Side chain changes in a nanobody modelled against PilZ

The target was the pilus assembly protein PilZ from Methylococcales, possibly a single domain of it: MSVQRDLEILSITINDLDELHRSYMPFIINGGLFLPTKSTYPLNYELFILLRLIDHPERLSINGKVIWITPGNSENYRVQGVGIQFYNDTNSTIKFKIENLLSTHLNCMQATYTM

The starting binder was a nanobody of 126 residues: EVQLQASGGGLVQAGGSLRLSCAASGRITSDNIMAWFRQAPGKEREFVTAIYLGLGVTSYTDSVKGRFTISRDNAKNTVYLEMNSLKPEDTAVYYCATSSGDITLSVRERGVYEYWGQGTQVTVSS

This is the structural model for those sequences.
């Protein structure tokens, strides 16, 4: 049997700019998103992401890799979840789309899920 | 607005094969995710596999990898589950499900799916 690449698929929907800003991880090569979740994933776990952004009626698709974990009993009341680095995004198309959306967010100085 | 009809179940001996079909009617597009779940007696409904219709990307639960294959025929709005090397532990009612909604969850989670079929029984005898 020929086996297709088998990745866990995450459907991610971000409905507004404040949530996009809180989720976005700009310091990661190719960018990344923090997903609030109680599901556990190890570091370097690979995922396929179906991403719906506020200005896109159709899902965007991209590969992701877990590079950040916030545990459920975080000392600073941080939201439990995982940070996912984008990869296989030729020409940083997803990073560019997110940063373009966020350019209209006045200060980007508000706290995020990952600081 | 979406109706799902699962079929192809039956009784089969361990080591055998079955092919399940899930035909969808109503609003199905390439944006939909289609999945199979199963429920054994006394157990919670559990994820088996999913496919994103737009790109054909698939995900499988560990216990079926290498034995089960999900596939699609977008022209017929139908997905298939080819089940090989069946084990008694695969005995369950198999349900198909679909979503195009905005819920942010892994496709393994039941809460992703808006519409569910009636299910088809698979029984694997030892």
């Amino acid at each position: 049997m020929s086996v297709q690449r088998d990745l866990e698929i995450l459907s991610i929907t971000i409905n507004d700019l404040d949530e996009l800003h809180r989720s976005y991880m700009p310091f990661i090569i190719n960018g990344g998103l923090f997903l609030p979740t109680k599901s556990t994933y190890p570091l370097n776990y690979e995922l396929f992401i179906l991403l719906r952004l506020i200005d896109h009626p159709e899902r965007l698709s991209i590969n992701g890799k877990v590079i950040w974990i916030t545990p459920g009993n975080s000392e600073n009341y941080r939201v439990q979840g995982v940070g996912i680095q984008f990869y296989n995004d030729t020409n940083s198309t997803i990073k560019f789309k997110i940063e373009n959306l966020l350019s209209t967010h006045l200060n980007c100085m508000q706290a995020t899920y990952t600081m | 607005e979406v109706q799902l009809q699962a079929s192809g179940g039956g009784l089969v001996q361990a080591g055998g094969s079955l092919r399940l079909s899930c035909a969808a009617s109503g609003r199905i597009t390439s944006d939909n995710i289609m999945a199979w779940f199963r429920q054994a007696p006394g157990k919670e409904r559990e994820f088996v596999t999913a496919i994103y219709l737009g790109l054909g990307v698939t995900s499988y639960t560990d216990s079926v990898k290498g034995r089960f294959t999900i596939s699609r025929d977008n022209a017929k709005n139908t997905v298939y589950l080819e089940m090989n090397s069946l084990k008694p532990e695969d005995t369950a009612v198999y349900y198909c499900a679909t979503s195009s909604g905005d819920i942010t969850l892994s496709v393994r989670e039941r809460g992703v799916y808006e519409y569910w079929g009636q299910g088809t029984q698979v029984t694997v005898s030892s």

The site combined strand residues of the target, including I9 to T13, F48, L50, R52 and R59, with loop residues such as D6 and E8. The binder's CDR3 ran along I9 to T13, CDR1 faced the arginines, and CDR2 and nearby framework covered the hydrophobic residues and D6. Positions are numbered sequentially along each chain, without an antibody numbering scheme, and every change was to the binder. All structures and binding outcomes here were predicted by computer, and none was measured.

The first candidate changed S to E at position 106, in CDR3. Its predicted affinity probably stayed level with that of the starting design. The serine had hydrogen bonded to the target's E8. Glutamate put a like charge beside E8, but packed against the target's L10 and hydrogen bonded to T37, S39 and Y41. Gains and losses may have cancelled, and the change was not kept.

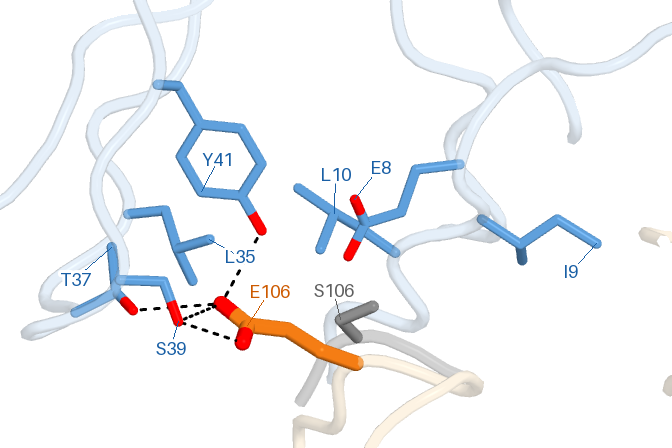
S to E at position 106 near the target's E8, L10, T37, S39 and Y41, with the old side chain gray, the new one orange and target residues blue. The close-ups each come from a single predicted structure, whose polar contacts are dashed; some don't hold up in repeat predictions, and the text doesn't count them.

Next came L to I at position 105, in CDR3. This mutant looked like a step backward in predicted binding. The leucine had shared a backbone hydrogen bond with the target's S11, and the variant could not be placed with confidence. Isoleucine branches close to the backbone and may have disturbed that pairing. Leucine stayed.

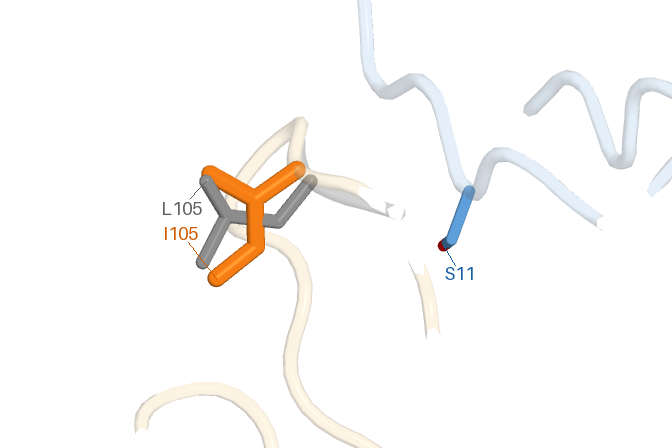
L to I at position 105, beside the target's S11.

Another candidate combined G to Y at position 101, L to K at position 105 and S to T at position 106. It seemed, in the model, to bind less strongly than the best design so far and was dropped. The original CDR3 residues had hydrogen bonded to the target's R59, S11 and E8, respectively. With no reliable pose and simultaneous changes, no single one could be blamed.

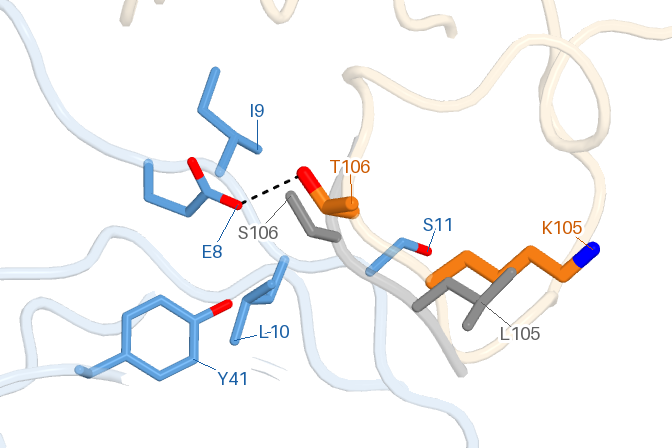
S to T at position 106 and L to K at position 105, with the target's E8 to S11 and Y41.

With D to Y at position 102 in place, predicted binding fell. This CDR3 aspartate had formed a salt bridge with the target's R52 and rested against T13. The variant's placement was uncertain, but a neutral ring cannot supply that charge pairing, which probably mattered. The aspartate was retained.

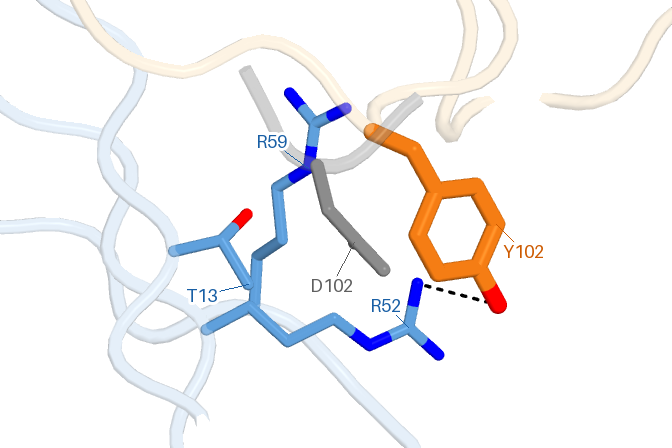
D to Y at position 102, with the target's T13, R52 and R59.

The candidate with S to N at position 99, in CDR3, probably sank below the best design so far in predicted affinity. The serine had only grazed the target's R59, and the variant had no dependable pose, so the contacts did not explain the loss. It was set aside.

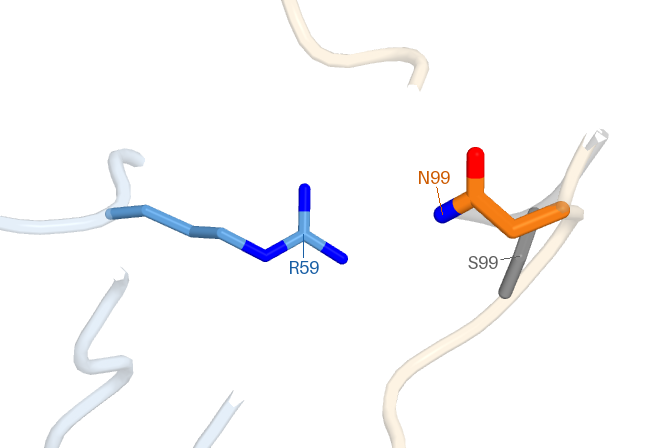
S to N at position 99, near the target's R59.

Then came D to P at position 102, which looked like a large step backward in the prediction and was discarded. No trustworthy pose emerged. Proline removed the charge that had paired with the target's R52, and its ring, which restricts the backbone and leaves no amide hydrogen, may also have distorted CDR3.

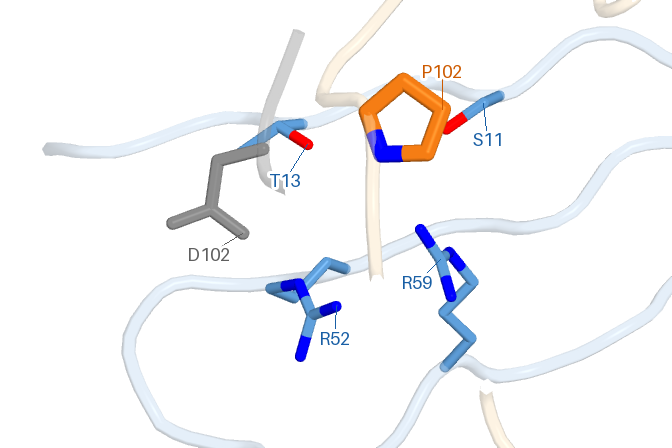
D to P at position 102, laid onto the earlier design's pose, with the target's S11, T13, R52 and R59.

The variant with E to L at position 109, in CDR3, seemed to bind less strongly in the model than the best design so far. The glutamate had made only glancing contact with the target's S39, and the leucine variant found no clear placement. The contacts offered little explanation, and glutamate stayed.

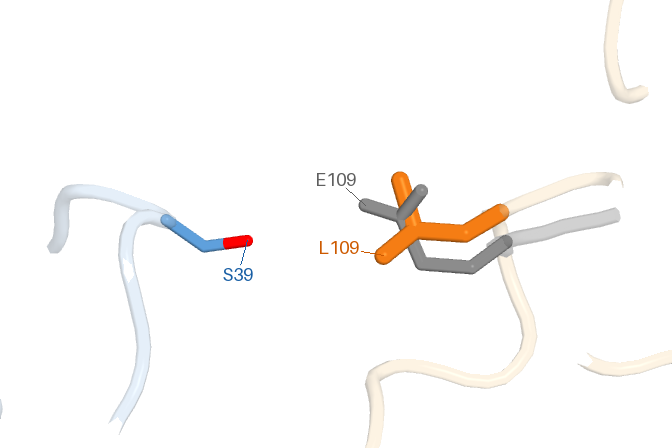
E to L at position 109, near the target's S39.

With D to F at position 102 in place, predicted binding fell steeply, and the change was rejected. The complex could not be modelled with confidence. Phenylalanine offered bulk but no negative charge to the target's R52, again suggesting that the salt bridge mattered.

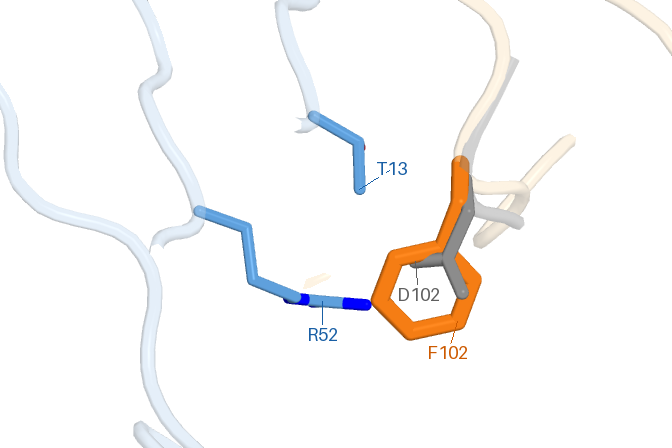
D to F at position 102, with the target's T13 and R52.

The candidate with D to W at position 31, in CDR1, probably sank far below the best design so far in predicted affinity. The aspartate had formed salt bridges with the target's R52 and R59, and had also met R59 through packing and a backbone hydrogen bond. The variant lacked a convincing pose. A large neutral ring was presumably a poor substitute for an acid at this positive patch, and it was not kept.

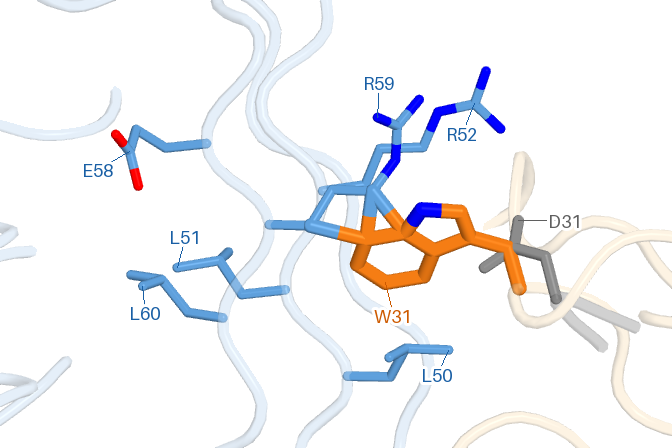
D to W at position 31, with the target's L50, R52, E58 and R59.

Next was S to T at position 59, in CDR2. This mutant looked like a large improvement in predicted binding and became the best design so far. Like serine, threonine hydrogen bonded to the backbone of the target's L7 and packed against I9, but it also hydrogen bonded to D6. Its added methyl group may have held the hydroxyl in a useful orientation. In CDR3, the binder's I103 gained a backbone hydrogen bond to the target's S11, while G101 lost its bond to the target's R59.

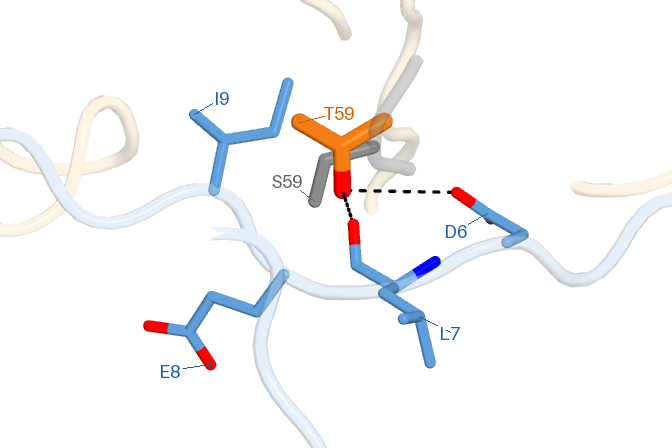
S to T at position 59, with the target's D6, L7, E8 and I9.

D to F at position 102 was then tried with the binder's T59 present. The variant seemed, in the model, to bind far less strongly than the best design so far, and was dropped without a credible pose. The aspartate now made a backbone hydrogen bond to the target's T13 alongside its packing and its salt bridge to R52. The gain in CDR2 apparently could not offset its replacement.

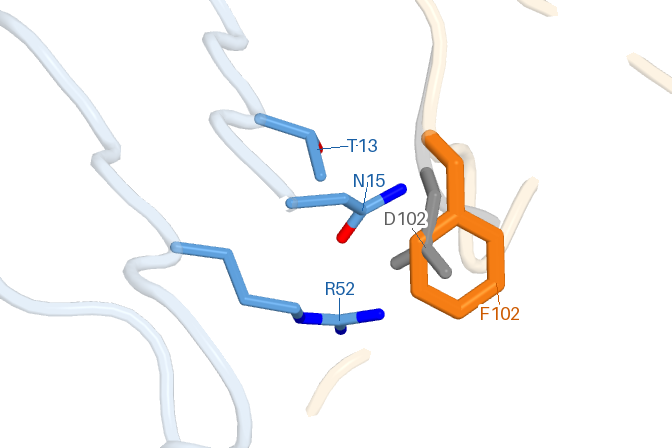
D to F at position 102, with the target's T13, N15 and R52.

With T to G at position 58, D to T at position 102 and L to I at position 105 in place, predicted binding fell sharply, and none was kept. The CDR2 threonine had merely brushed the target's D6, L7 and I9, while the CDR3 residues had engaged R52, T13 and S11. The pose was unresolved. Losing the acid and repeating the isoleucine change were both plausible causes, but their shares could not be separated.

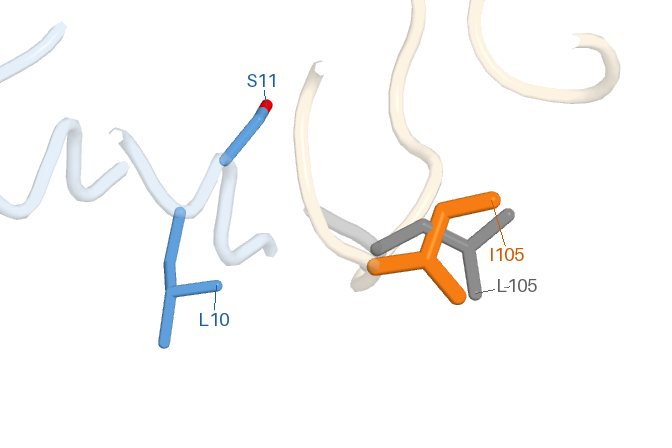
L to I at position 105, with the target's L10 and S11.

The following candidate carried I to V at position 33, in CDR1, with Y to H at position 52 and V to I at position 57, in CDR2. Its predicted affinity probably sank far below that of the best design so far. The binder's I33 had packed on the target's L50, Y52 on L50 and R59, and V57 on I9 and F48. Reshaping them together may have spoiled this largely hydrophobic fit, though no reliable pose showed how. The originals stayed.

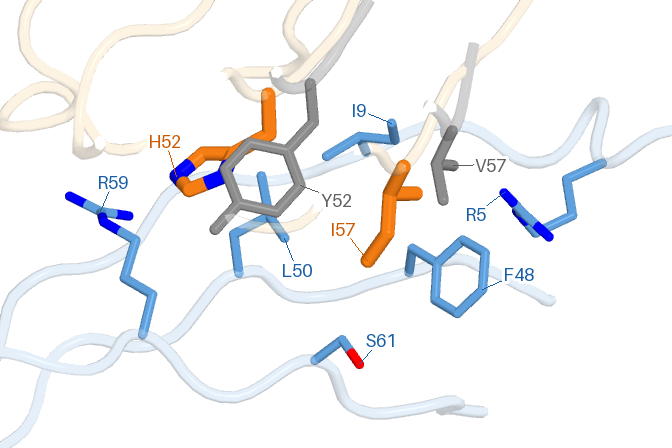
V to I at position 57 and Y to H at position 52, with the target's I9, F48, L50 and R59.

The mutant with S to A at position 100, in CDR3, looked like a step backward in predicted binding and was not adopted. Alanine kept the backbone hydrogen bond to the target's R52, but the binder's I103 lost its bond to the target's S11. The serine hydroxyl may therefore have helped shape the loop.

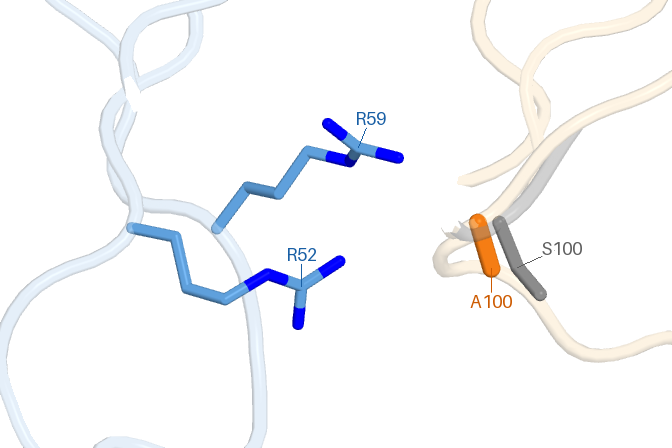
S to A at position 100, with the target's R52 and R59.

The variant with V to Y at position 112, in CDR3, seemed to bind more strongly in the model and became the best design so far. Valine had made no lasting contact. Tyrosine packed against the target's S11 and hydrogen bonded to R59, so its reach and polar tip probably helped. The binder's Y52 and L55 also gained packing on the target's F48, while Y52 lost its packing on R59.

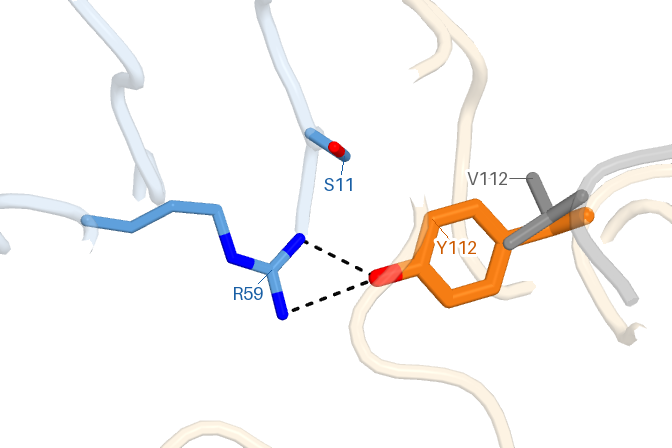
V to Y at position 112, with the target's S11 and R59.

With D to E at position 31, I to V at position 103 and R to Y at position 108 in place, predicted binding rose, and all were carried forward. The longer acid kept the salt bridges to the target's R52 and R59, adding packing on E58 and a hydrogen bond to the R59 backbone. Valine kept the backbone bond to the target's S11 but lost that to T13. Tyrosine packed on the target's E8 as arginine had, but gave up a salt bridge to D6. Some binder packing on the target's L50 and F48 also disappeared. No change could be credited alone.

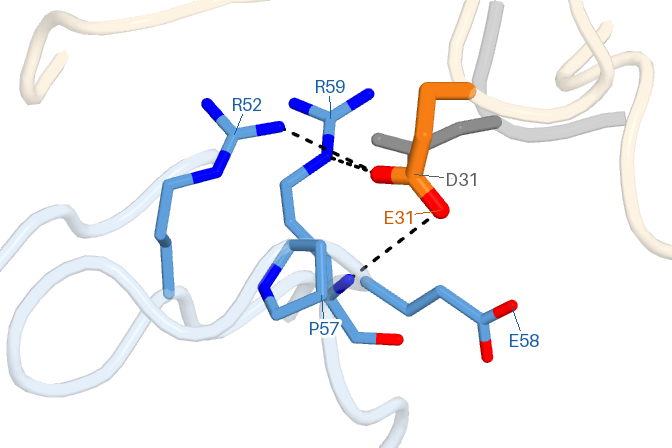
D to E at position 31, with the target's R52, P57, E58 and R59.

Another candidate combined Y to I at position 52, Y to W at position 108 and Y to Q at position 112. Its predicted affinity probably sank far below that of the best design so far, and it was discarded. Isoleucine still packed on the target's L50 and added I9, and tryptophan still packed on E8. Glutamine, however, scarcely reached the target's S11 and lost the bond to R59, while the binder's E31 lost packing on E58 and R59. A weaker hold around R59 was a plausible cause, though not an isolated one.

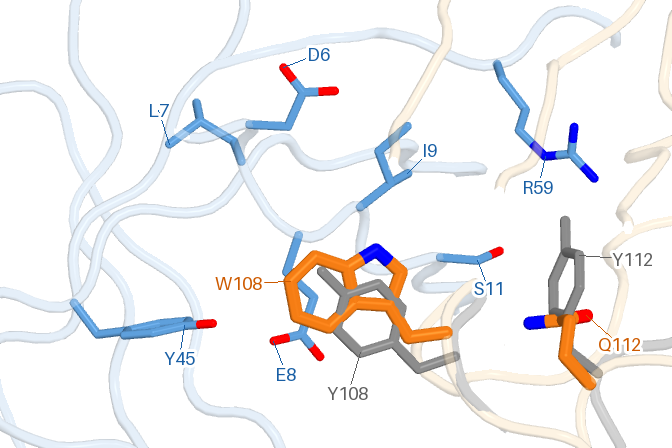
Y to W at position 108 and Y to Q at position 112, with the target's D6, E8, S11 and R59.

The best design overall carried E31, T59, V103, Y108 and Y112, and was predicted to bind far better than the start, with a confidently modelled interface: EVQLQASGGGLVQAGGSLRLSCAASGRITSENIMAWFRQAPGKEREFVTAIYLGLGVTTYTDSVKGRFTISRDNAKNTVYLEMNSLKPEDTAVYYCATSSGDVTLSVYERGYYEYWGQGTQVTVSS

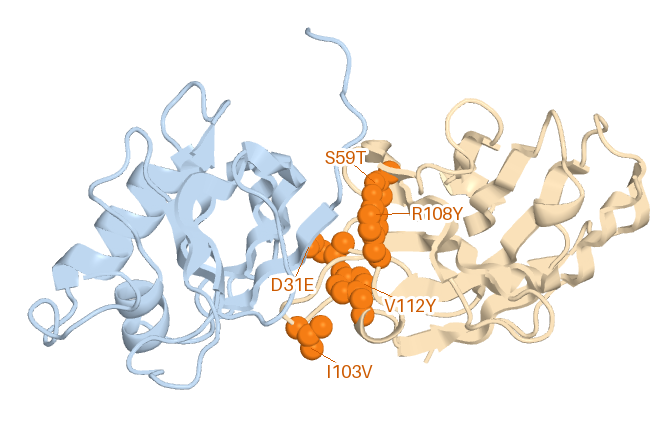
The final complex, with the target pale blue, the binder pale orange and side chains that differ from the start as orange spheres.

For this target, the predictions favored acids at binder positions 31 and 102, with glutamate or aspartate at 31 facing the target's R52 and R59, and aspartate at 102 facing R52. The clearest individual gains came from threonine at binder position 59, bonding to the target's D6 and L7, and tyrosine at 112, reaching its S11 and R59. The favored designs also kept the binder's V103, L105 and V107 hydrogen bonded through their backbones to the target's S11 and I9, with Y52 and V57 covering its L50, I9 and F48, and framework Y60 and K65 meeting its D6.

The predictions argued against replacing either acid with an aromatic ring, against proline at binder position 102 and against isoleucine at 105. They also favored leaving the binder's S99, S100 and E109 alone, since even side chains with little direct contact could be costly to change.